Mutating a nanobody against the copper chaperone PCu(A)C

The target is the copper chaperone PCu(A)C from Sphingomonas: MRFFSLLALPLLATAAAPAQGPAVHVTGWARATVPGQTGSAAYLSIHNGQRTADRLLAVATPAAAKATIHTTSTAGGVVRMRAAGPLPVGAGQMVEMKPGGMHVMLTGLKAPLRVGQQLPLTLRFQRGGLVRTSVPISLEGGGGGHRH

The starting nanobody, numbered sequentially rather than by an antibody scheme: EVQLQASGGGFVQPGGSLRLSCAASGYLFRYLDIGWFRQAPGKEREFVSAISGRGGSLTYYADSVKGRFTISRDNSKNTVYLQMNSLRAEDTATYYCAPGPDVAIIRPLGFYKYWGQGTQVTVSS

In silico complex, binder last:
């Protein structure tokens, strides 16, 4: 008896993994700093691949004391910025942040953000839970999901 | 350390004009979002105007200067300009330039620590 067919089957325990359906996907970038800057901004692209709406409740990074979502509004040609509450992301929706608009404000930077580094981020979604990612630090946008 | 140098201040009569310059050496300056700020004696430093990096496609102004001041940049000279027209006595202040984290959220306090000496603008008859 040569056996062992037997064995091949254990591997099929892979059946335990089918629950990884579509999820929330996050890409983006963060602005590099020069000496003397103690704050910066990150610009995220958030795709809710879930079948239900979700809300981004919080953002965190070990690189800064605080990371908060801010929105802008224009009244009389003057742009005003304020902290946003939880950010809704509809089922299948893409929310995209851009310079001069919505962004993640980073305050109390622990060290300069340098071009070529990655900024680790943890996003907490109401339904999707914690999403851990990192985004490239650059002088201006681009970079997104593919590596250099 | 990168140091931004503000210059071009002076004495001018009400209704007059001045152009301020903000310059630094180094290639990074042209990528920075730059704000102008001013501080009168006994007052808090306040935002005046901001311009986005590279071609300066986004510009912002405080209500008190909108329509009178124009911000621009010339990356070949690593310089940001503030053209100040129709000057008033209340524009009298020391003017500073500084980088910010985003052109829409440039705030004078808490984001930059190397303010330098600034340049004095005095509007008086």
């Amino acid at each position: 008896m040569r056996f062992f067919s037997l064995l091949a089957l254990p591997l099929l325990a892979t059946a335990a993994a089918p629950a990884q359906g579509p999820a929330v996907h996050v890409t983006g970038w963060a602005r590099a700093t020069v000496p003397g800057q103690t704050g910066s901004a990150a610009y995220l692209s958030i795709h809710n691949g879930q079948r239900t709406a979700d809300r981004l409740l919080a953002v965190a990074t070990p690189a800064a004391a605080k990371a908060t979502i801010h929105t802008t509004s224009t009244a009389g040609g003057v742009v005003r910025m304020r902290a946003a509450g939880p950010l809704p992301v509809g089922a299948g929706q893409m929310v995209e942040m851009k310079p001069g608009g919505m962004h993640v404000m980073l305050t109390g930077l622990k060290a300069p953000l340098r071009v070529g580094q990655q900024l680790p981020l943890t996003l907490r979604f109401q339904r999707g839970g914690l999403v851990r990612t990192s985004v490239p630090i650059s002088l201006e946008g681009g970079g997104g999901g593919h590596r250099h | 350390e990168v140091q931004l140098q503000a210059s071009g201040g002076g004495f001018v009569q009400p209704g007059g004009s001045l152009r301020l310059s903000c310059a630094a050496s180094g290639y990074l300056f042209r990528y920075l979002d730059i704000g102008w700020f001013r501080q009168a004696p006994g007052k808090e430093r306040e935002f005046v105007s901001a311009i986005s990096g590279r071609g300066g496609s986004l510009t912002y102004y405080a209500d008190s200067v909108k329509g009178r001041f124009t911000i621009s940049r010339d990356n070949s000279k690593n310089t940001v300009y503030l053209q100040m027209n129709s000057l008033r006595a209340e524009d009298t202040a020391t003017y500073y330039c500084a980088p910010g984290p985003d052109v829409a959220i440039i705030r004078p306090l808490g984001f930059y620590k190397y303010w330098g000496q600034g340049t004095q603008v005095t509007v008086s008859s």

All structures and binding outcomes here are computed predictions, not lab measurements.

The first mutant is D102S, in the nanobody's CDR3, where aspartate hydrogen-bonds to the target's Y43 and G100 backbone. Here's what D102S does to this binder: it lowers predicted affinity. Serine only grazes Y43, and the binder's A104 and I105 lose contacts too. Serine is probably too short to anchor the loop.

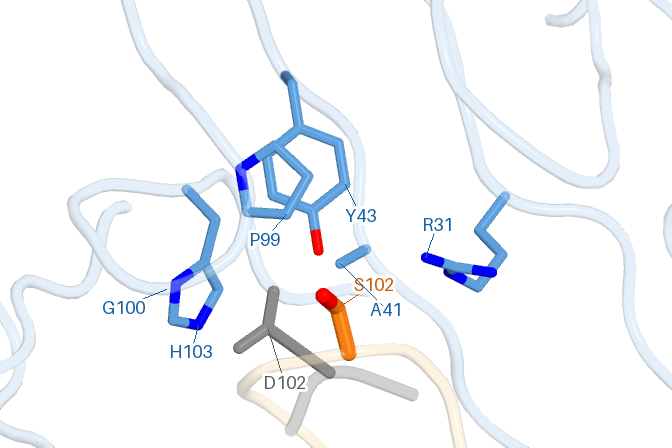
D102S, with the old side chain gray, the new one orange and target residues, including Y43 and G100, blue. In every panel, a dashed line is a polar contact in that particular model; the discussion ignores those that don't recur across predictions.

Next come I105P and Y112W, both in CDR3. I105 rests on the target's M81, H103 and M105, and Y112 on its G36 and Q37. This variant is predicted to bind better and becomes the best design so far. Proline shifts to the target's V79, and the binder's I106 picks up both methionines. Tryptophan keeps tyrosine's partners, perhaps covering them better, but the two effects aren't separated here.

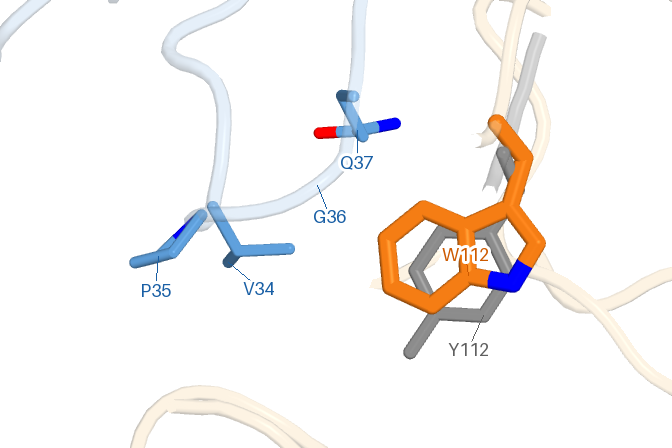
Y112W beside target residues V34, P35, G36 and Q37.

D33E alters a CDR1 residue salt-bridged to the target's R31, and P99A a CDR3 proline lying against the target's Q37. Once both are made, the modelled interaction is badly undermined. No reliable binding arrangement emerges, and either mutation could be responsible.

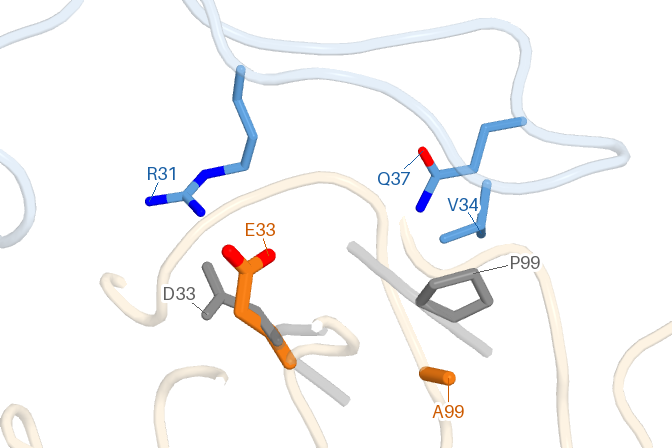
D33E and P99A with target residues R31, V34 and Q37.

R54H replaces a CDR2 arginine salt-bridged to the target's E140, while P105V replaces the proline touching its V79. Carrying these, the predicted complex appears less stable than the best design so far. Histidine hydrogen-bonds to E140, and valine takes over the target's methionine patch as the binder's I106 leaves it. Either the lost charge pairing or the repacking might explain the decline.

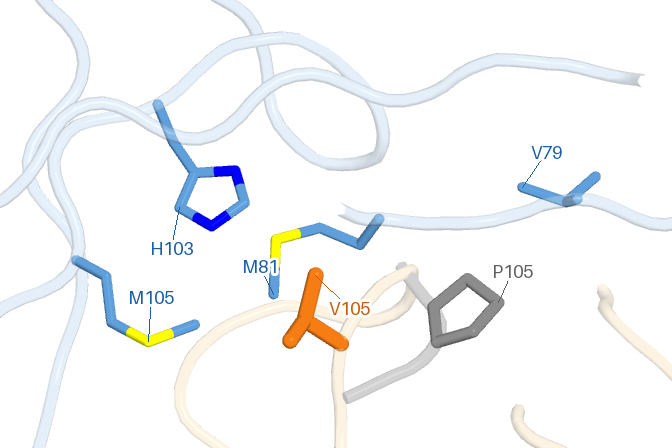
P105V among target residues V79, M81, H103 and M105.

P99F and W112D change two CDR3 residues that meet the target's Q37, with W112 also covering G36. When binding is assessed, this variant is predicted to bind far less strongly than the best design so far, with no dependable pose. Phenylalanine may crowd the loop, or aspartate may be a poor substitute for a broad ring.

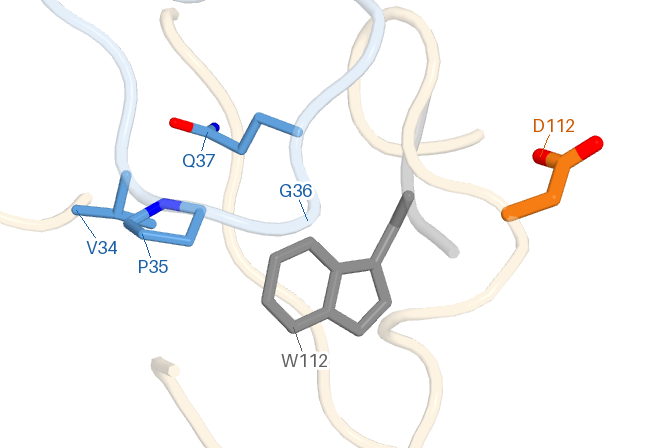
W112D laid onto the earlier design's pose, near target residues V34 through Q37.

P101E swaps out a CDR3 proline nestled against the target's S40 and M105, and W112L removes the ring over its G36 and Q37. Where these are made, predicted affinity falls steeply. The binder's placement becomes uncertain. A charge beside methionine could be costly, as could the lost ring.

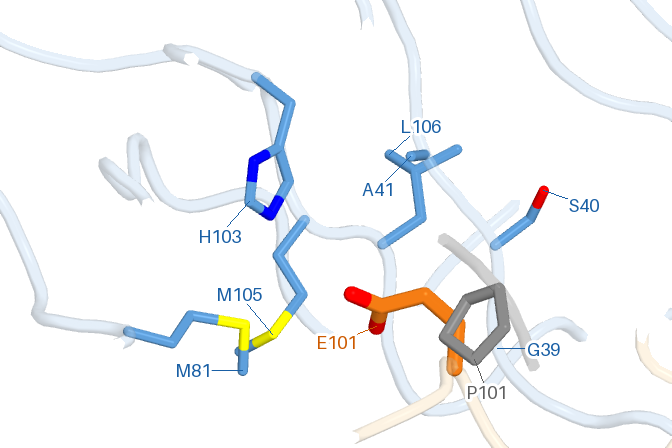
P101E with target residues including S40, M81, H103 and M105.

P101Q changes that same proline, this time alongside Y114E, which replaces a CDR3 tyrosine lying on the target's P35 and G36. Here's what the pair does: it sharply lowers predicted affinity. There is no trustworthy pose to inspect. Plausibly the loop needs proline's stiffness, or the target's P35 needs a ring to stack against.

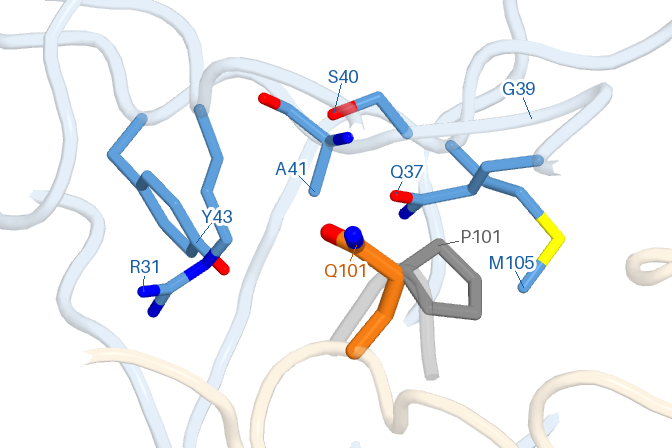
P101Q with target residues including R31, G39, S40 and M105.

Now D33E is tried alone, lengthening the side chain that pairs with the target's R31. The D33E variant is predicted to bind much worse. Glutamate holds no consistent contact, and the binder's G100, P101 and D102 each lose one. The charge is unchanged, so this salt bridge seems to depend on exact reach. That alone could account for the earlier result with P99A.

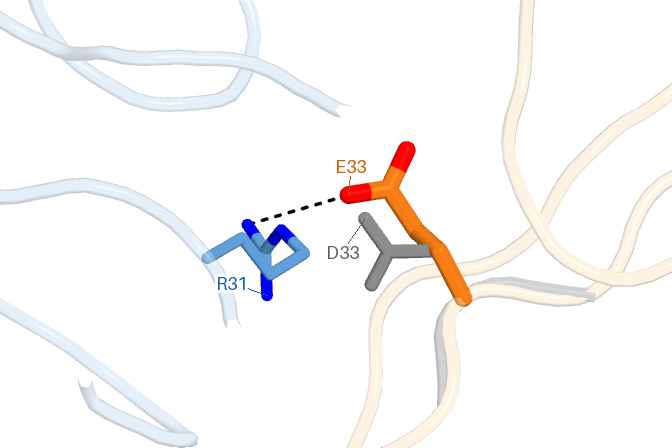
D33E next to the target's R31.

G100L adds a side chain to a CDR3 glycine whose backbone hydrogen-bonds to the target's Q37. Once G100L is made, the modelled interaction is strengthened, and this is now the best design so far. Leucine only brushes the target's R31 and Q37, so contacts don't explain the gain. Replacing a flexible glycine may help the loop hold its shape.

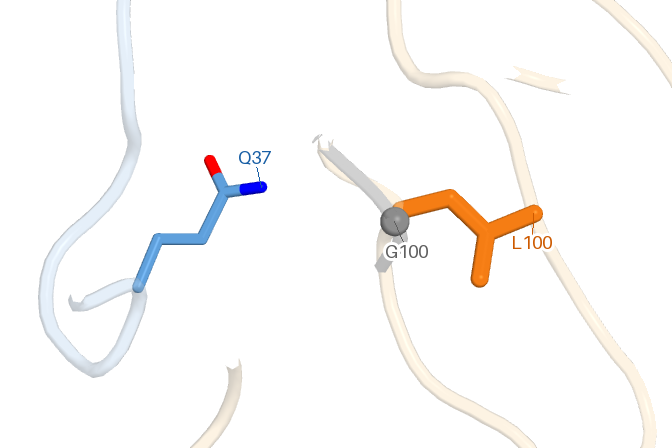
G100L near the target's Q37.

D102I and P105Q come together. The aspartate bonds to the target's Y43 and G100 and leans on H103, while the proline touches V79. Carrying both, the predicted complex appears far less stable than the best design so far. Isoleucine settles on the target's M81, H103 and M105, which leaves glutamine just skimming the methionines. As with D102S, losing aspartate's hydrogen bonds is a likely cause.

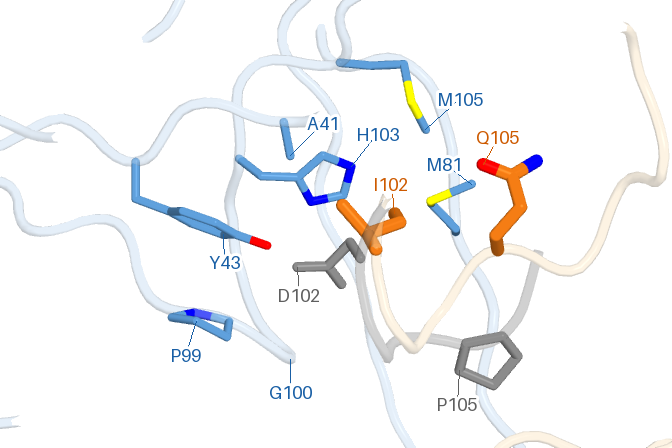
D102I and P105Q with target residues including Y43, M81, H103 and M105.

P99E replaces the proline against the target's Q37. It is paired with K113Q, at a CDR3 lysine that touches the target's G36 and T38 and shares a backbone hydrogen bond with G36. Assessed for binding, the variant is expected to bind much less strongly than the best design so far, and no clear pose is found. Glutamine could keep that backbone bond, so suspicion leans toward losing the proline.

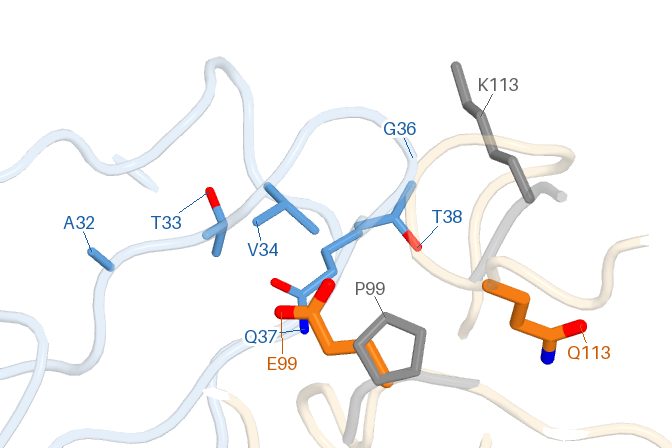
K113Q and P99E laid onto the earlier design's pose, near target residues G36, Q37 and T38.

L28K changes a CDR1 leucine sitting on the target's V34 and L139, and R54D reverses the charge facing its E140. Where these are made, predicted affinity is roughly preserved, and neither is kept. Lysine still touches L139, while aspartate has no lasting partner. The E140 salt bridge therefore looks dispensable, which weakens it as an explanation for the R54H mutant.

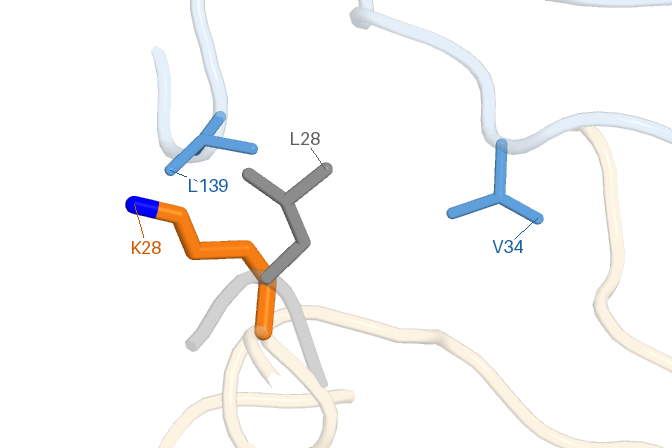
L28K beside target residues V34 and L139.

P101W is combined with W112L. At this stage the proline contacts the target's G39, S40 and M105, with a backbone bond to R31, and the tryptophan spans V34, G36 and Q37. Here's what these do to the binder: they greatly lower predicted affinity. No convincing pose remains. Tryptophan may not fit proline's niche, though W112L is again a suspect.

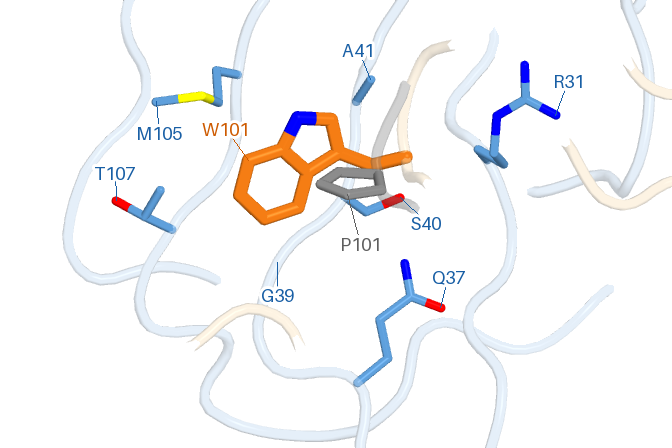
P101W with target residues including R31, G39, S40 and M105.

P105I restores the original isoleucine in place of the proline on the target's V79. The P105I variant is predicted to bind about as well, and proline stays. Isoleucine returns to the target's M81, H103 and M105, while the binder's P101 and I106 each give up a methionine contact. This even trade suggests that Y112W supplied the earlier gain, although the background now includes G100L.

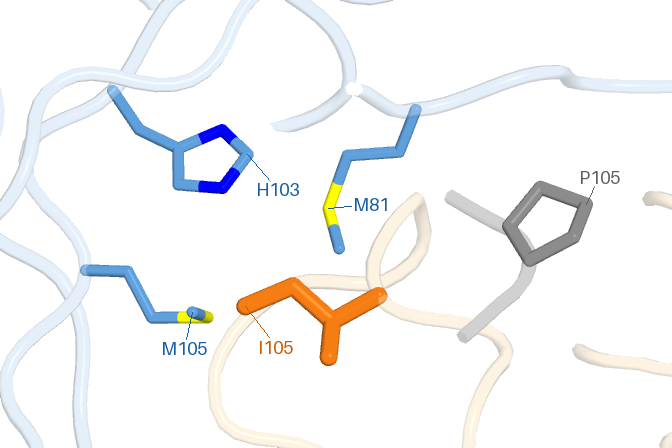
P105I with target residues M81, H103 and M105, the old binder laid onto the new pose.

L28I reshapes the side chain on the target's V34 and L139, and P105Q again replaces the proline on its V79. Once both are made, the modelled interaction is strengthened, giving a new best design so far. Isoleucine keeps both hydrophobic partners, and glutamine lies against M81. The binder's Y31 gains a backbone hydrogen bond to the target's R31, and its F111 regains the target's M105 and T107. These shifts may explain the gain, but neither mutation can be credited alone. Glutamine is evidently tolerated, which points to D102I in the earlier pairing.

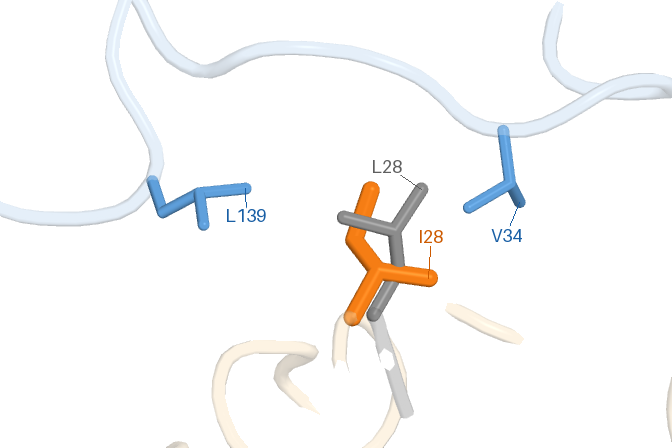
L28I against target residues V34 and L139.

A104D puts a charge on a CDR3 alanine touching the target's G100. Carrying A104D, the predicted complex appears less stable than the best design so far. Aspartate adds a hydrogen bond to the target's T72, but the binder's Y31 loses its bond to R31. The new bond may not repay the cost of stripping water from a charged group.

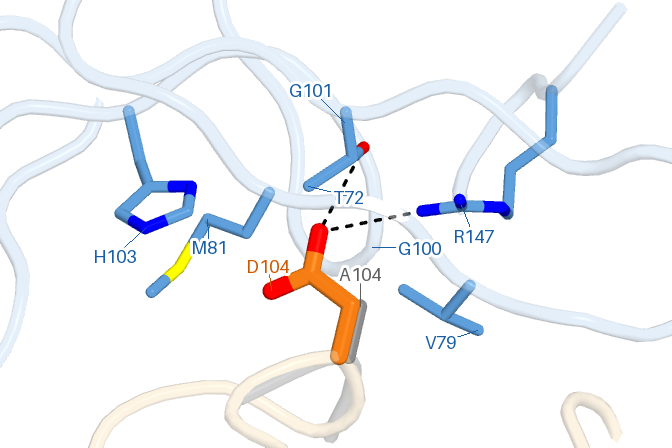
A104D with target residues including T72, G100 and H103.

The best design overall carries L28I, G100L, P105Q and Y112W, and is predicted to bind far better than the start: EVQLQASGGGFVQPGGSLRLSCAASGYIFRYLDIGWFRQAPGKEREFVSAISGRGGSLTYYADSVKGRFTISRDNSKNTVYLQMNSLRAEDTATYYCAPLPDVAQIRPLGFWKYWGQGTQVTVSS

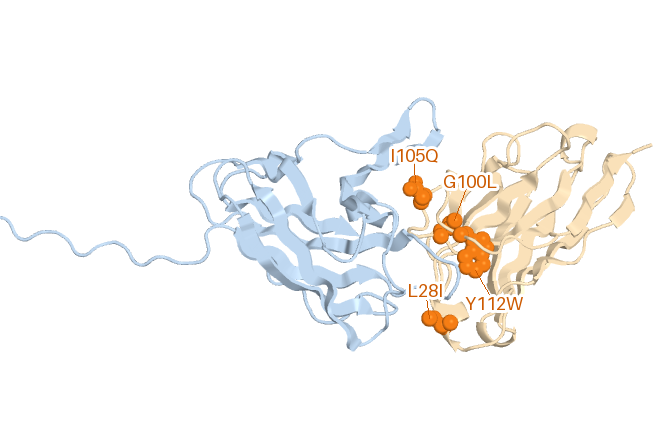
The final complex, with the target pale blue, the binder pale orange and side chains that differ from the start as orange spheres.

What does this target want? The predictions favor aspartate at binder position 33, paired with the target's R31, and at 102, bonded to its Y43 and G100 backbone. They favor a CDR3 that follows the target's P35 to T38 loop, with backbone bonds from binder residues 110, 111 and 113 and aromatic rings at 112 and 114. The binder's P99 and P101 seem worth keeping too, although these rings and prolines were only changed in paired mutations.

Elsewhere on the binder, the predictions favor leucine over glycine at 100 and alanine over aspartate at 104. Isoleucine at 28 suits the target's V34 and L139, though lysine is tolerated in one pairing. Position 105 accepts several side chains, and the charge at 54 appears optional. The changes to avoid are lengthening D33, giving up D102's hydrogen bonds, adding a negative charge at 104 and, less certainly, removing the prolines at 99 and 101 or the rings at 112 and 114.